Scientist: The target is an HTH tetR-type domain-containing protein, with this sequence: MTAPKRLTDRKREAILQAAITEFRASGFDITSMDKIAATAGVSKRTVYNHFPSKEELFTEILHKLWASIRARSDILYQPGLTLREQLRALLLAKLQLLADHNFLDLARVAIAATLHSPERAQYMVARMGEREEGLMVWIRAAAADGRLKPLDPDFAAQQLHGMLKTFAFWPQVTLNRPPLEAPEQQRIVESAIDMFLACYQA

The starting binder is: MERRERFLRYLEERREAARGMNYNQLADLIFELFEAYFDALRYYVREFRRNGDKPESEEFRRFHEAYREVLEELLDLARERQ

A model of the two together, with the target as the first chain:
Amino acid sequence: MTAPKRLTDRKREAILQAAITEFRASGFDITSMDKIAATAGVSKRTVYNHFPSKEELFTEILHKLWASIRARSDILYQPGLTLREQLRALLLAKLQLLADHNFLDLARVAIAATLHSPERAQYMVARMGEREEGLMVWIRAAAADGRLKPLDPDFAAQQLHGMLKTFAFWPQVTLNRPPLEAPEQQRIVESAIDMFLACYQA
Amino acid sequence: MERRERFLRYLEERREAARGMNYNQLADLIFELFEAYFDALRYYVREFRRNGDKPESEEFRRFHEAYREVLEELLDLARERQ
């Protein structure tokens, strides 16, 4: 029983990694399930047993992407701490995620696949939009504690994300620029906090 | 109708402006257009949910394809001018 589960888990992960490799190399639409099987070193039947279609592989890529985002968004609002220190921790955690090469690989595959399918684009954004709760949740809590002026927490969170993604995400994903170094990360985070607090601090 | 034509004109203006841009200007435009695309897509997803589940509209499909075409052209230009 234990050995079959371990072998099955290893094969599933090998198939997923082969899929990411092939999607990055040749594109989502061109890559066949047969090619993925060959790259993973397993039979076509084994691939289909784990992933009935490329769409199921895409769904699994999104699940891993989402899990990575959630793992980095667990900083909860604390009334006794300054807003700046809490925002700094939240935004630096986001930048660390955006500098992770495995995260960037998943993001590149997901984005490229969505550019060629309106349906996949809608699906991805619906899942990703619901998964940006960490910063929005913190903003809502700070506002409820009276620390922020009246605001739309989702809109404000998007403003902060945008200020970071312009420097730390889109250049890396679209133009293959290297991840930001610590001094640049620090400068971008402090500037975003300055603008956010200037606009919203009560 | 008229909204789609305004959007297509906007994309064409960006594509025309890109012909004279250097690499850094193209990079900034590409980042702006990616953010704008996902913001618009997020808006459409919320409107579908607010009004109930509806099939993907032809207007959205055409918006997506027009946006993709321009983005891919700008990415190609940026790679050439890097």
């Amino acid at each position: 029983m234990t050995a079959p589960k371990r072998l099955t888990d290893r094969k599933r992960e090998a198939i997923l990694q082969a899929a990411i490799t092939e999607f990055r190399a040749s594109g989502f639409d061109i890559t066949s399930m047969d090619k993925i099987a060959a790259t993973a070193g397993v039979s076509k039947r084994t691939v289909y047993n784990h992933f009935p279609s490329k769409e199921e592989l895409f769904t699994e890529i999104l699940h891993k992407l989402w899990a990575s985002i959630r793992a980095r968004s667990d900083i909860l609002y604390q009334p006794g701490l300054t807003l700046r220190e809490q925002l700094r921790a939240l935004l630096l955690a986001k930048l660390q995620l955006l500098a992770d090469h495995n995260f960037l690989d998943l993001a590149r595959v997901a984005i490229a696949a969505t550019l060629h399918s309106p349906e996949r684009a809608q699906y991805m954004v619906a899942r990703m939009g619901e998964r940006e709760e960490g910063l929005m949740v913190w903003i809502r809590a700070a506002a409820a504690d009276g620390r922020l002026k009246p605001l739309d927490p989702d809109f404000a969170a998007q403003q902060l994300h945008g200020m970071l993604k312009t420097f730390a995400f889109w250049p890396q994903v679209t133009l293959n620029r290297p991840p930001l170094e610590a001094p640049e990360q620090q400068r971008i985070v402090e500037s975003a906090i300055d603008m956010f607090l200037a606009c919203y601090q009560a | 109708m008229e909204r789609r034509e305004r959007f297509l004109r906007y994309l064409e203006e960006r594509r025309e402006a890109a012909r004279g841009m250097n690499y850094n200007q193209l990079a900034d435009l590409i980042f702006e257009l990616f953010e704008a695309y996902f913001d618009a897509l997020r808006y459409y997803v919320r409107e579908f949910r607010r009004n109930g589940d509806k099939p993907e509209s032809e207007e959205f499909r055409r918006f997506h394809e027009a946006y993709r075409e321009v983005l891919e052209e700008l990415l190609d230009l940026a790679r050439e001018r890097q």

Colleague: Every structure and binding outcome here is a prediction from modeled complexes, not a measurement.

Scientist: What does E to M at position 35, in the binder's second helix, do?

Colleague: It is predicted to diminish binding. E35 forms a salt bridge with target K165 and a hydrogen bond with target W170, against which it also rests. The mutant has no reliable binding mode, probably because methionine offers similar reach without the acidic group.

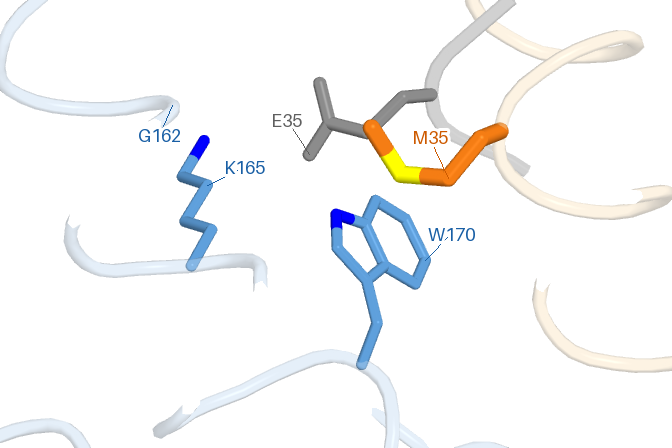
E to M at position 35 near target G162, K165 and W170, with the old side chain gray, the new one orange and target residues blue. Each close-up shows one of several predicted models, with close polar atoms joined by dashes; the text counts only contacts that most of the models share.

Scientist: And R to M at position 42, further along that helix?

Colleague: The mutant ranks lower than the starting design. R42 lies against target V125 and Q158 and hydrogen bonds to the latter. With methionine, the binder's placement becomes uncertain, suggesting that arginine's polar tip matters.

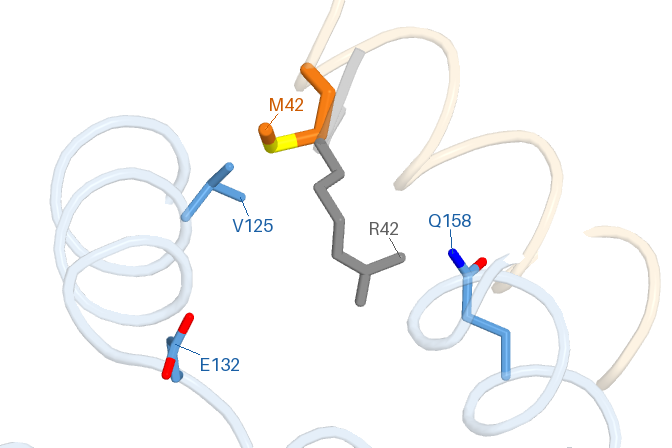
R to M at position 42 near target V125, E132 and Q158.

Scientist: What about D to R at position 39, V to D at position 45 and R to H at position 68 together?

Colleague: That is predicted to be damaging, and no dependable complex emerges. Binder D39 only grazes target Q158, V45 sits against target V125 and A126, and R68, in the third helix, touches target L115 and H116. A charge in valine's nonpolar spot could be costly, but the replacements cannot be judged separately.

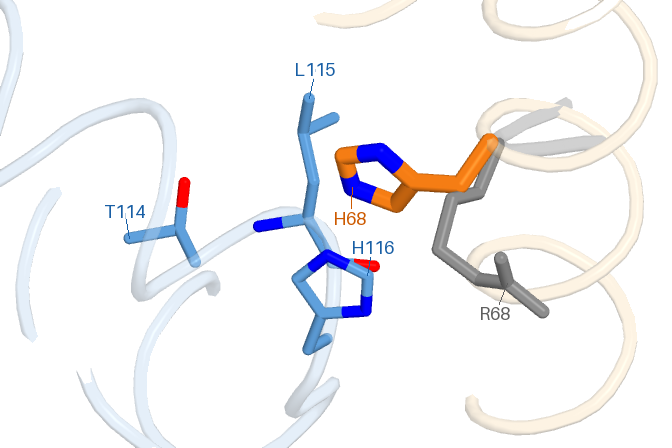
R to H at position 68, overlaid on the earlier pose, near target T114, L115 and H116.

Scientist: How does R to D at position 68 fare alone?

Colleague: It ranks lower, with no settled binding mode. Besides touching target L115 and H116, R68 hydrogen bonds to the L115 backbone. Aspartate cannot donate that bond, and its charge may sit poorly beside the leucine.

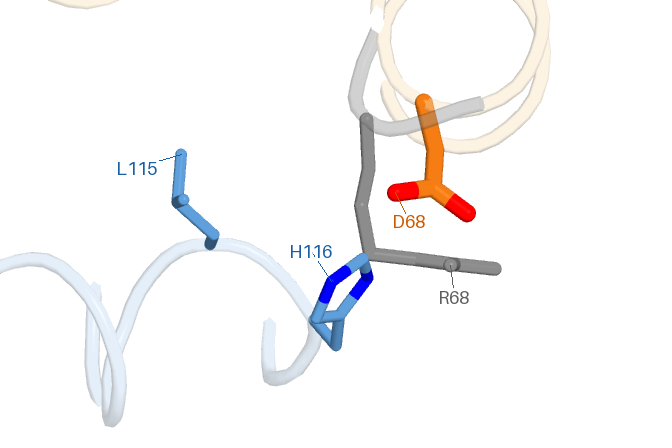
R to D at position 68 near target L115 and H116.

Scientist: And R to A at position 68?

Colleague: This is predicted to boost binding, and it becomes the baseline. A68 gives up the backbone bond and the H116 contact but still touches target L115. Elsewhere, binder I30 now meets target T174, and binder F34 meets target I111. Arginine's bond is evidently dispensable, and a small nonpolar side chain may let the helices settle better than either charged one does.

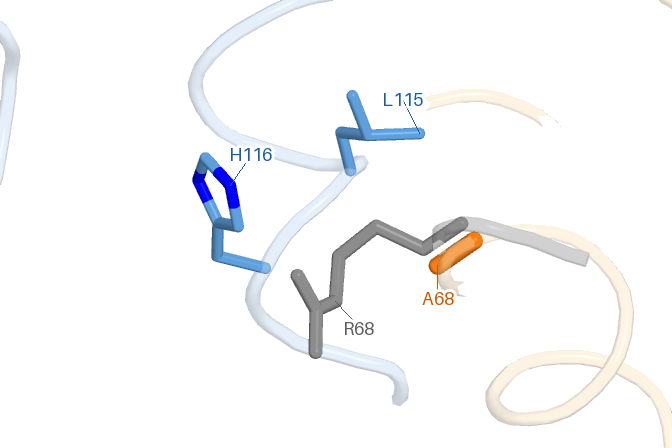
R to A at position 68 near target L115 and H116.

Scientist: Suppose we combine L to Y at position 41, R to L at position 42 and R to Y at position 61.

Colleague: The mutant ranks far lower and has no trustworthy placement. In the baseline, L41 touches target V125, R42 pairs with target D154 and hydrogen bonds to Q158, and R61 lies against target P118 while pairing with E119. Lost charge pairing or crowding by tyrosine could each contribute.

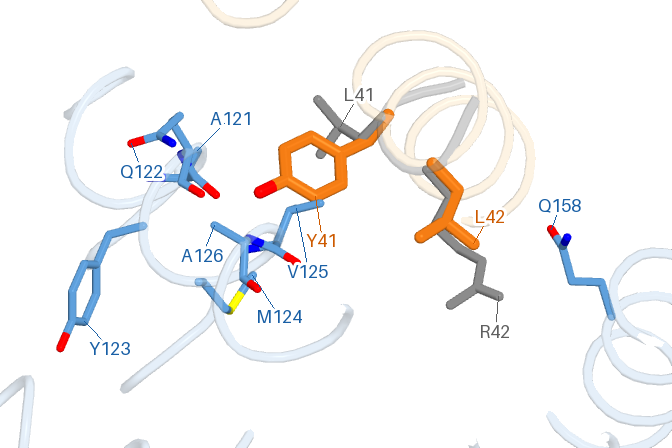
L to Y at position 41 and R to L at position 42, overlaid on the earlier pose, near target A121, V125 and Q158.

Scientist: What happens with F to L at position 38, A to N at position 68 and L to F at position 71?

Colleague: Predicted binding falls sharply, leaving no convincing complex. Binder F38 nestles against target M124 and W170, A68 touches target L115, and L71 only brushes that leucine. Removing the ring may leave a gap while the larger side chains crowd L115, though no single replacement can be blamed.

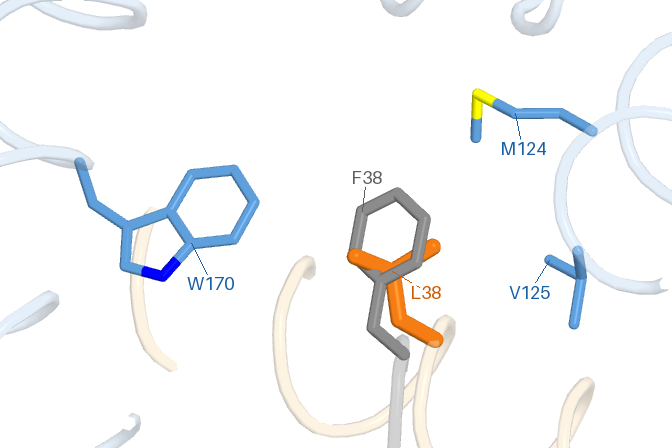
F to L at position 38 near target M124, V125 and W170.

Scientist: What about E to D at position 35?

Colleague: It is predicted to be tolerated, and the baseline stays. D35 keeps the salt bridge to target K165 and the hydrogen bond to target W170, and also leans on that ring. Together with the methionine result, this suggests that the acidic group matters more than length.

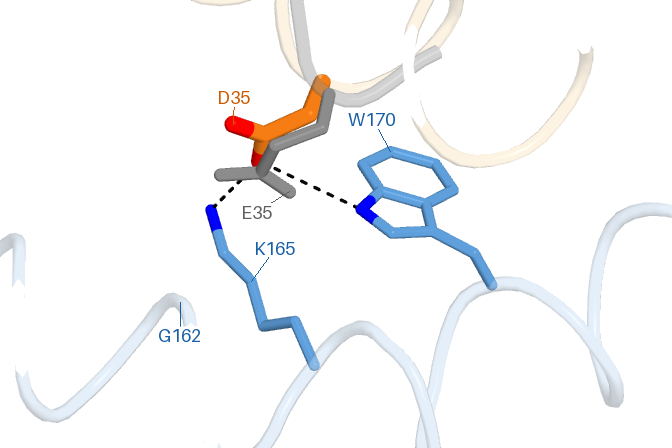
E to D at position 35 near target G162, K165 and W170.

Scientist: And next door, F to Y at position 34?

Colleague: The ranking is essentially unchanged, so F34 stays. Both rings touch target I111, W170 and T174. The added hydroxyl seems to fit without finding a new partner.

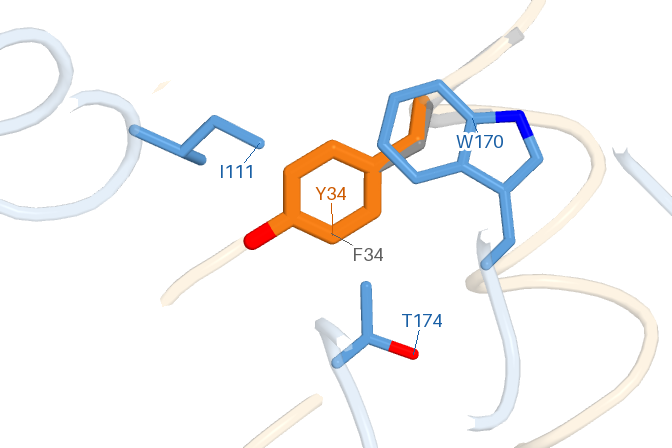
F to Y at position 34 near target I111, W170 and T174.

Scientist: How about F to Y at position 31 with F to M at position 60?

Colleague: The pair is predicted to be severely damaging, with no well-defined binding mode. Binder F31 rests against target W170, P171 and L175, while F60 covers target P118, A121 and Q122. A hydroxyl may not fit at the first site, or the ring may be missed at the second; the pair cannot tell us which.

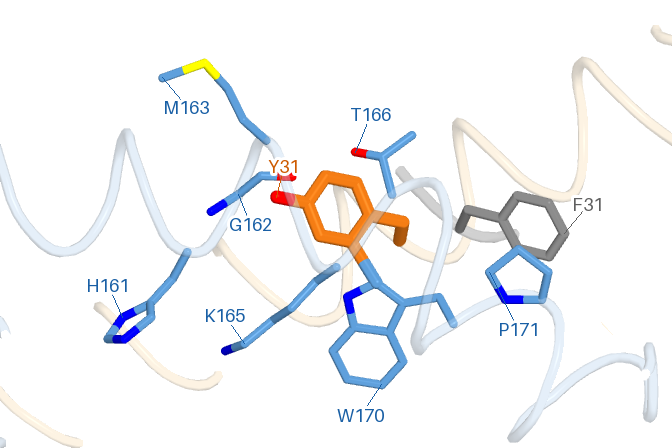
F to Y at position 31 near target T166, W170 and P171.

Scientist: What does H to Q at position 64, in the third helix, do?

Colleague: It ranks far below the baseline. H64 hydrogen bonds to the backbone of target T114 and fits against L115, S117 and P118. Glutamine can also donate hydrogen bonds, yet the complex becomes uncertain, so the ring's shape probably counts too.

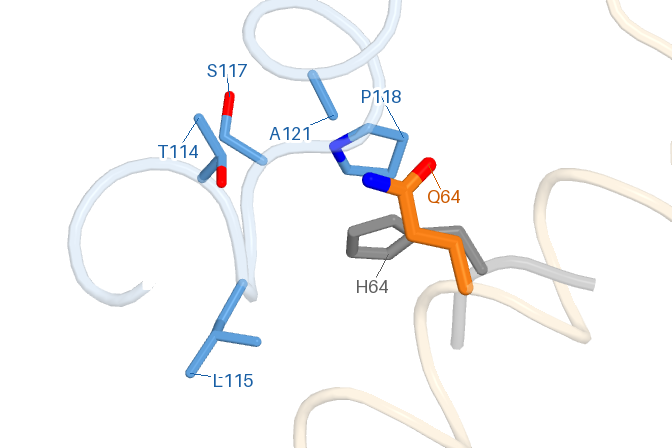
H to Q at position 64 near target T114, L115, S117 and P118.

Scientist: And H to T at position 64?

Colleague: That is also predicted to diminish binding greatly, again without a reliable placement. Threonine is short and branched, and probably cannot both reach the target's T114 backbone and fill the space beside P118 as histidine does.

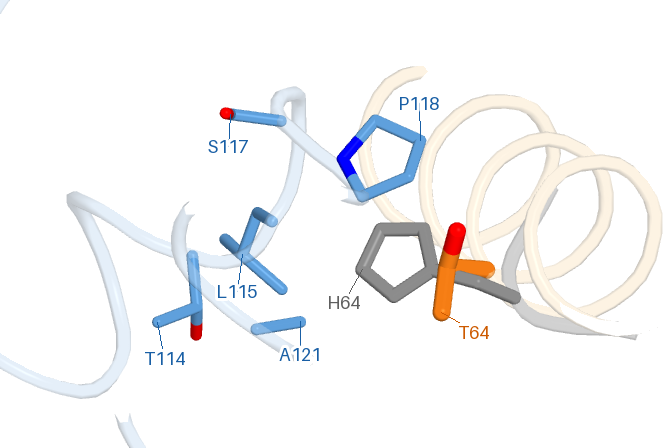
H to T at position 64 near target T114, L115, S117 and P118.

Scientist: What about P to A at position 55, early in that helix?

Colleague: The mutant ranks higher and becomes the baseline. P55 touches target Q122, whereas A55 has no persistent target contact, so contacts do not explain the gain. Alanine might suit the local helix better.

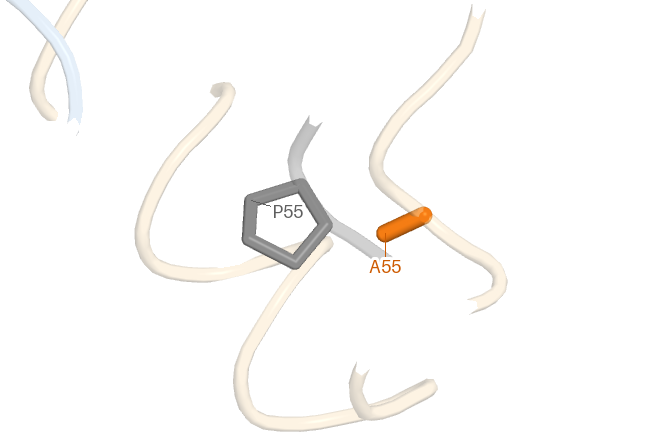
P to A at position 55, with the old binder overlaid on the new pose and no target residue close enough to draw.

Scientist: Now R to K at position 46 with F to Y at position 60?

Colleague: Together they are predicted to be advantageous, and both enter the baseline. R46 has only marginal contact with target D154, while K46 forms a salt bridge with it. Y60 keeps the ring against target P118 and Q122 and adds hydrogen bonds to their backbones. Binder V45 also gains contact with Q122. Either replacement, or both, could account for the gain.

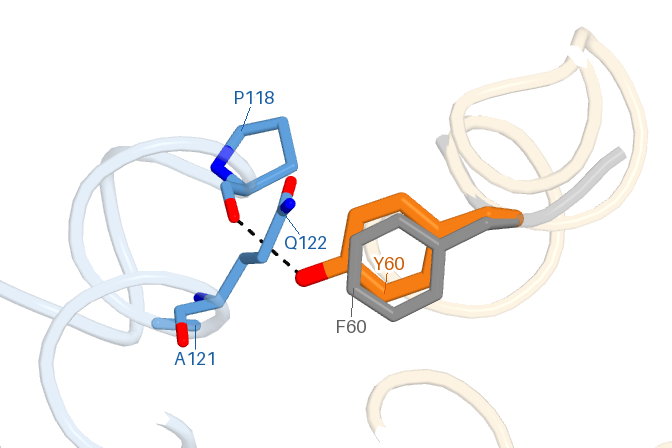
F to Y at position 60 near target P118, A121 and Q122.

Scientist: How does E to L at position 56 fare?

Colleague: It ranks about level, and E56 stays. The glutamate has no lasting target contact in this baseline, while leucine touches target E119 and Q122. Nonpolar contact with these polar residues apparently adds little.

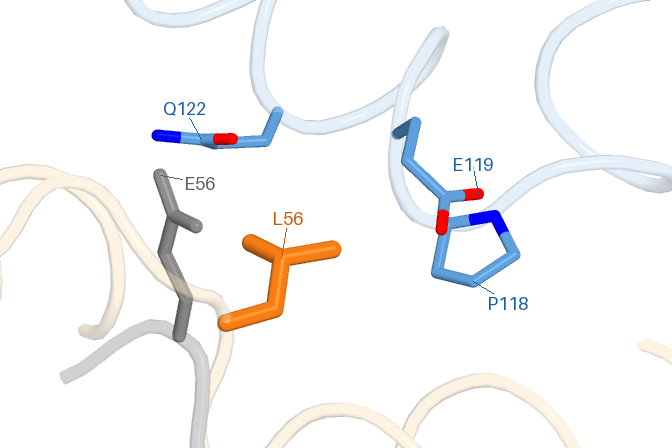
E to L at position 56 near target P118, E119 and Q122.

Scientist: What about F to T at position 31, F to Q at position 34 and A to Y at position 78?

Colleague: The combination is predicted to boost binding, and all three are carried forward. T31 keeps target W170 and P171, trading L175 for T166. Q34 loses target I111 and L115 but stays against W170 and T174, hydrogen bonding to the latter. Where A78 scarcely reaches target L175, Y78 lies against it and hydrogen bonds to target R177.

Elsewhere, binder I30 gains target L175, and R42 engages target D154 and Q158. Binder Y37 loses target L115, L75 loses target T174, and Y60 loses its bond to the target's Q122 backbone. The new polar bonds may outweigh these losses, but the credit belongs to the set.

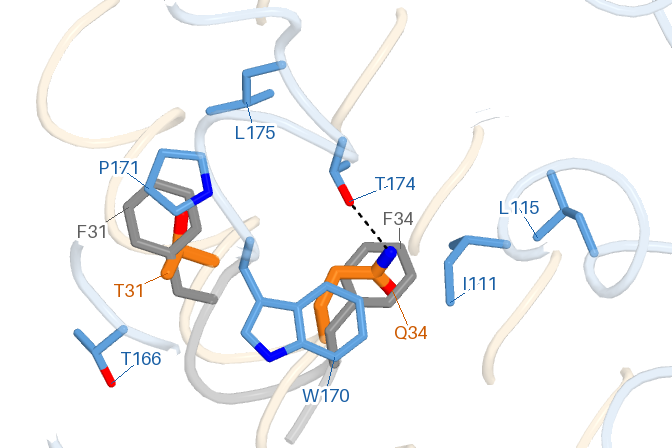
F to T at position 31 and F to Q at position 34 near target T166, W170, P171 and T174.

Scientist: And E to L at position 56 on this baseline?

Colleague: Predicted binding is again about the same, so the replacement is not kept. E56 still has no consistent partner, and L56 touches only target E119, apparently to little effect.

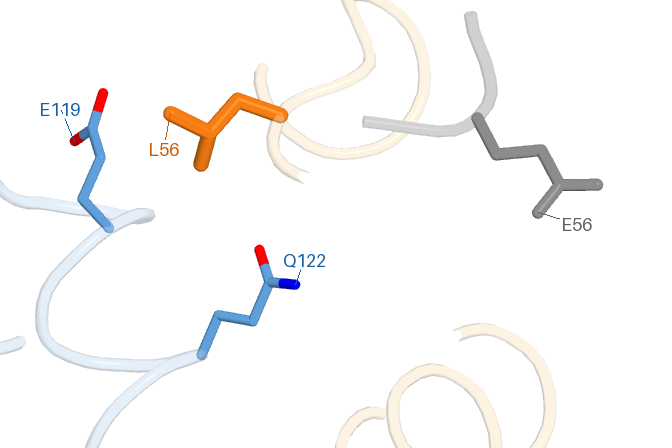
E to L at position 56, with the old binder overlaid on the new pose, near target E119 and Q122.

Scientist: What does R to E at position 42 do?

Colleague: It ranks lower. R42 pairs with target D154 and rests against Q158, whereas E42 touches only target V125. Binder E35 also trades its bonds with target K165 and W170 for one with T166, and binder V45 loses target Q122. An acid near D154 may push the helix out of place; like methionine, it lacks arginine's positive, hydrogen-donating tip.

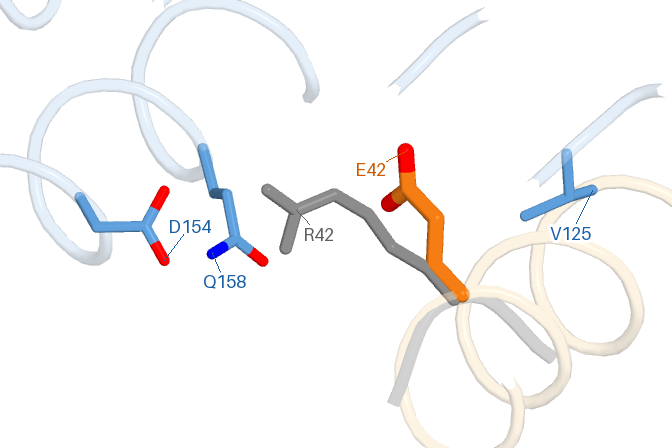
R to E at position 42 near target V125, D154 and Q158.

Scientist: Which design comes out best overall?

Colleague: The one carrying T31, Q34, K46, A55, Y60, A68 and Y78. It ranks far higher than the start and has a confidently predicted interface. Its sequence is: MERRERFLRYLEERREAARGMNYNQLADLITELQEAYFDALRYYVKEFRRNGDKAESEEYRRFHEAYAEVLEELLDLYRERQ

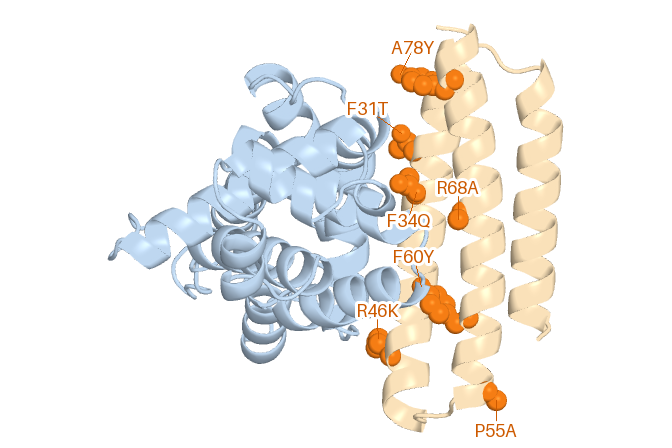
The final complex, with the target pale blue, the binder pale orange and side chains that differ from the start as orange spheres.

Scientist: So what does this target want from a binder?

Colleague: On the binder's second helix, the predictions favor an acid at 35 for target K165 and W170, arginine at 42 for target D154 and Q158, and positive residues at 46 and 49 for target D154 and E130. Nonpolar F38, L41 and V45 cover the patch around target V125. On the third helix, they favor histidine at 64 for the target's T114 and L115 backbone, small alanine at 68 against L115, and Y60 and R61 around target P118, with R61 pairing with E119. Binder T31, Q34 and Y78 are favored as a set along the target's stretch from T166 to R177.

The predictions argue against methionine at 35 or 42, an acid at 42 or 68, and glutamine or threonine at 64, while leucine at 56 adds no clear benefit. Support for the residues at 38, 41, 45, 49, 60 and 61 is less direct, since it comes only from contacts or combined replacements.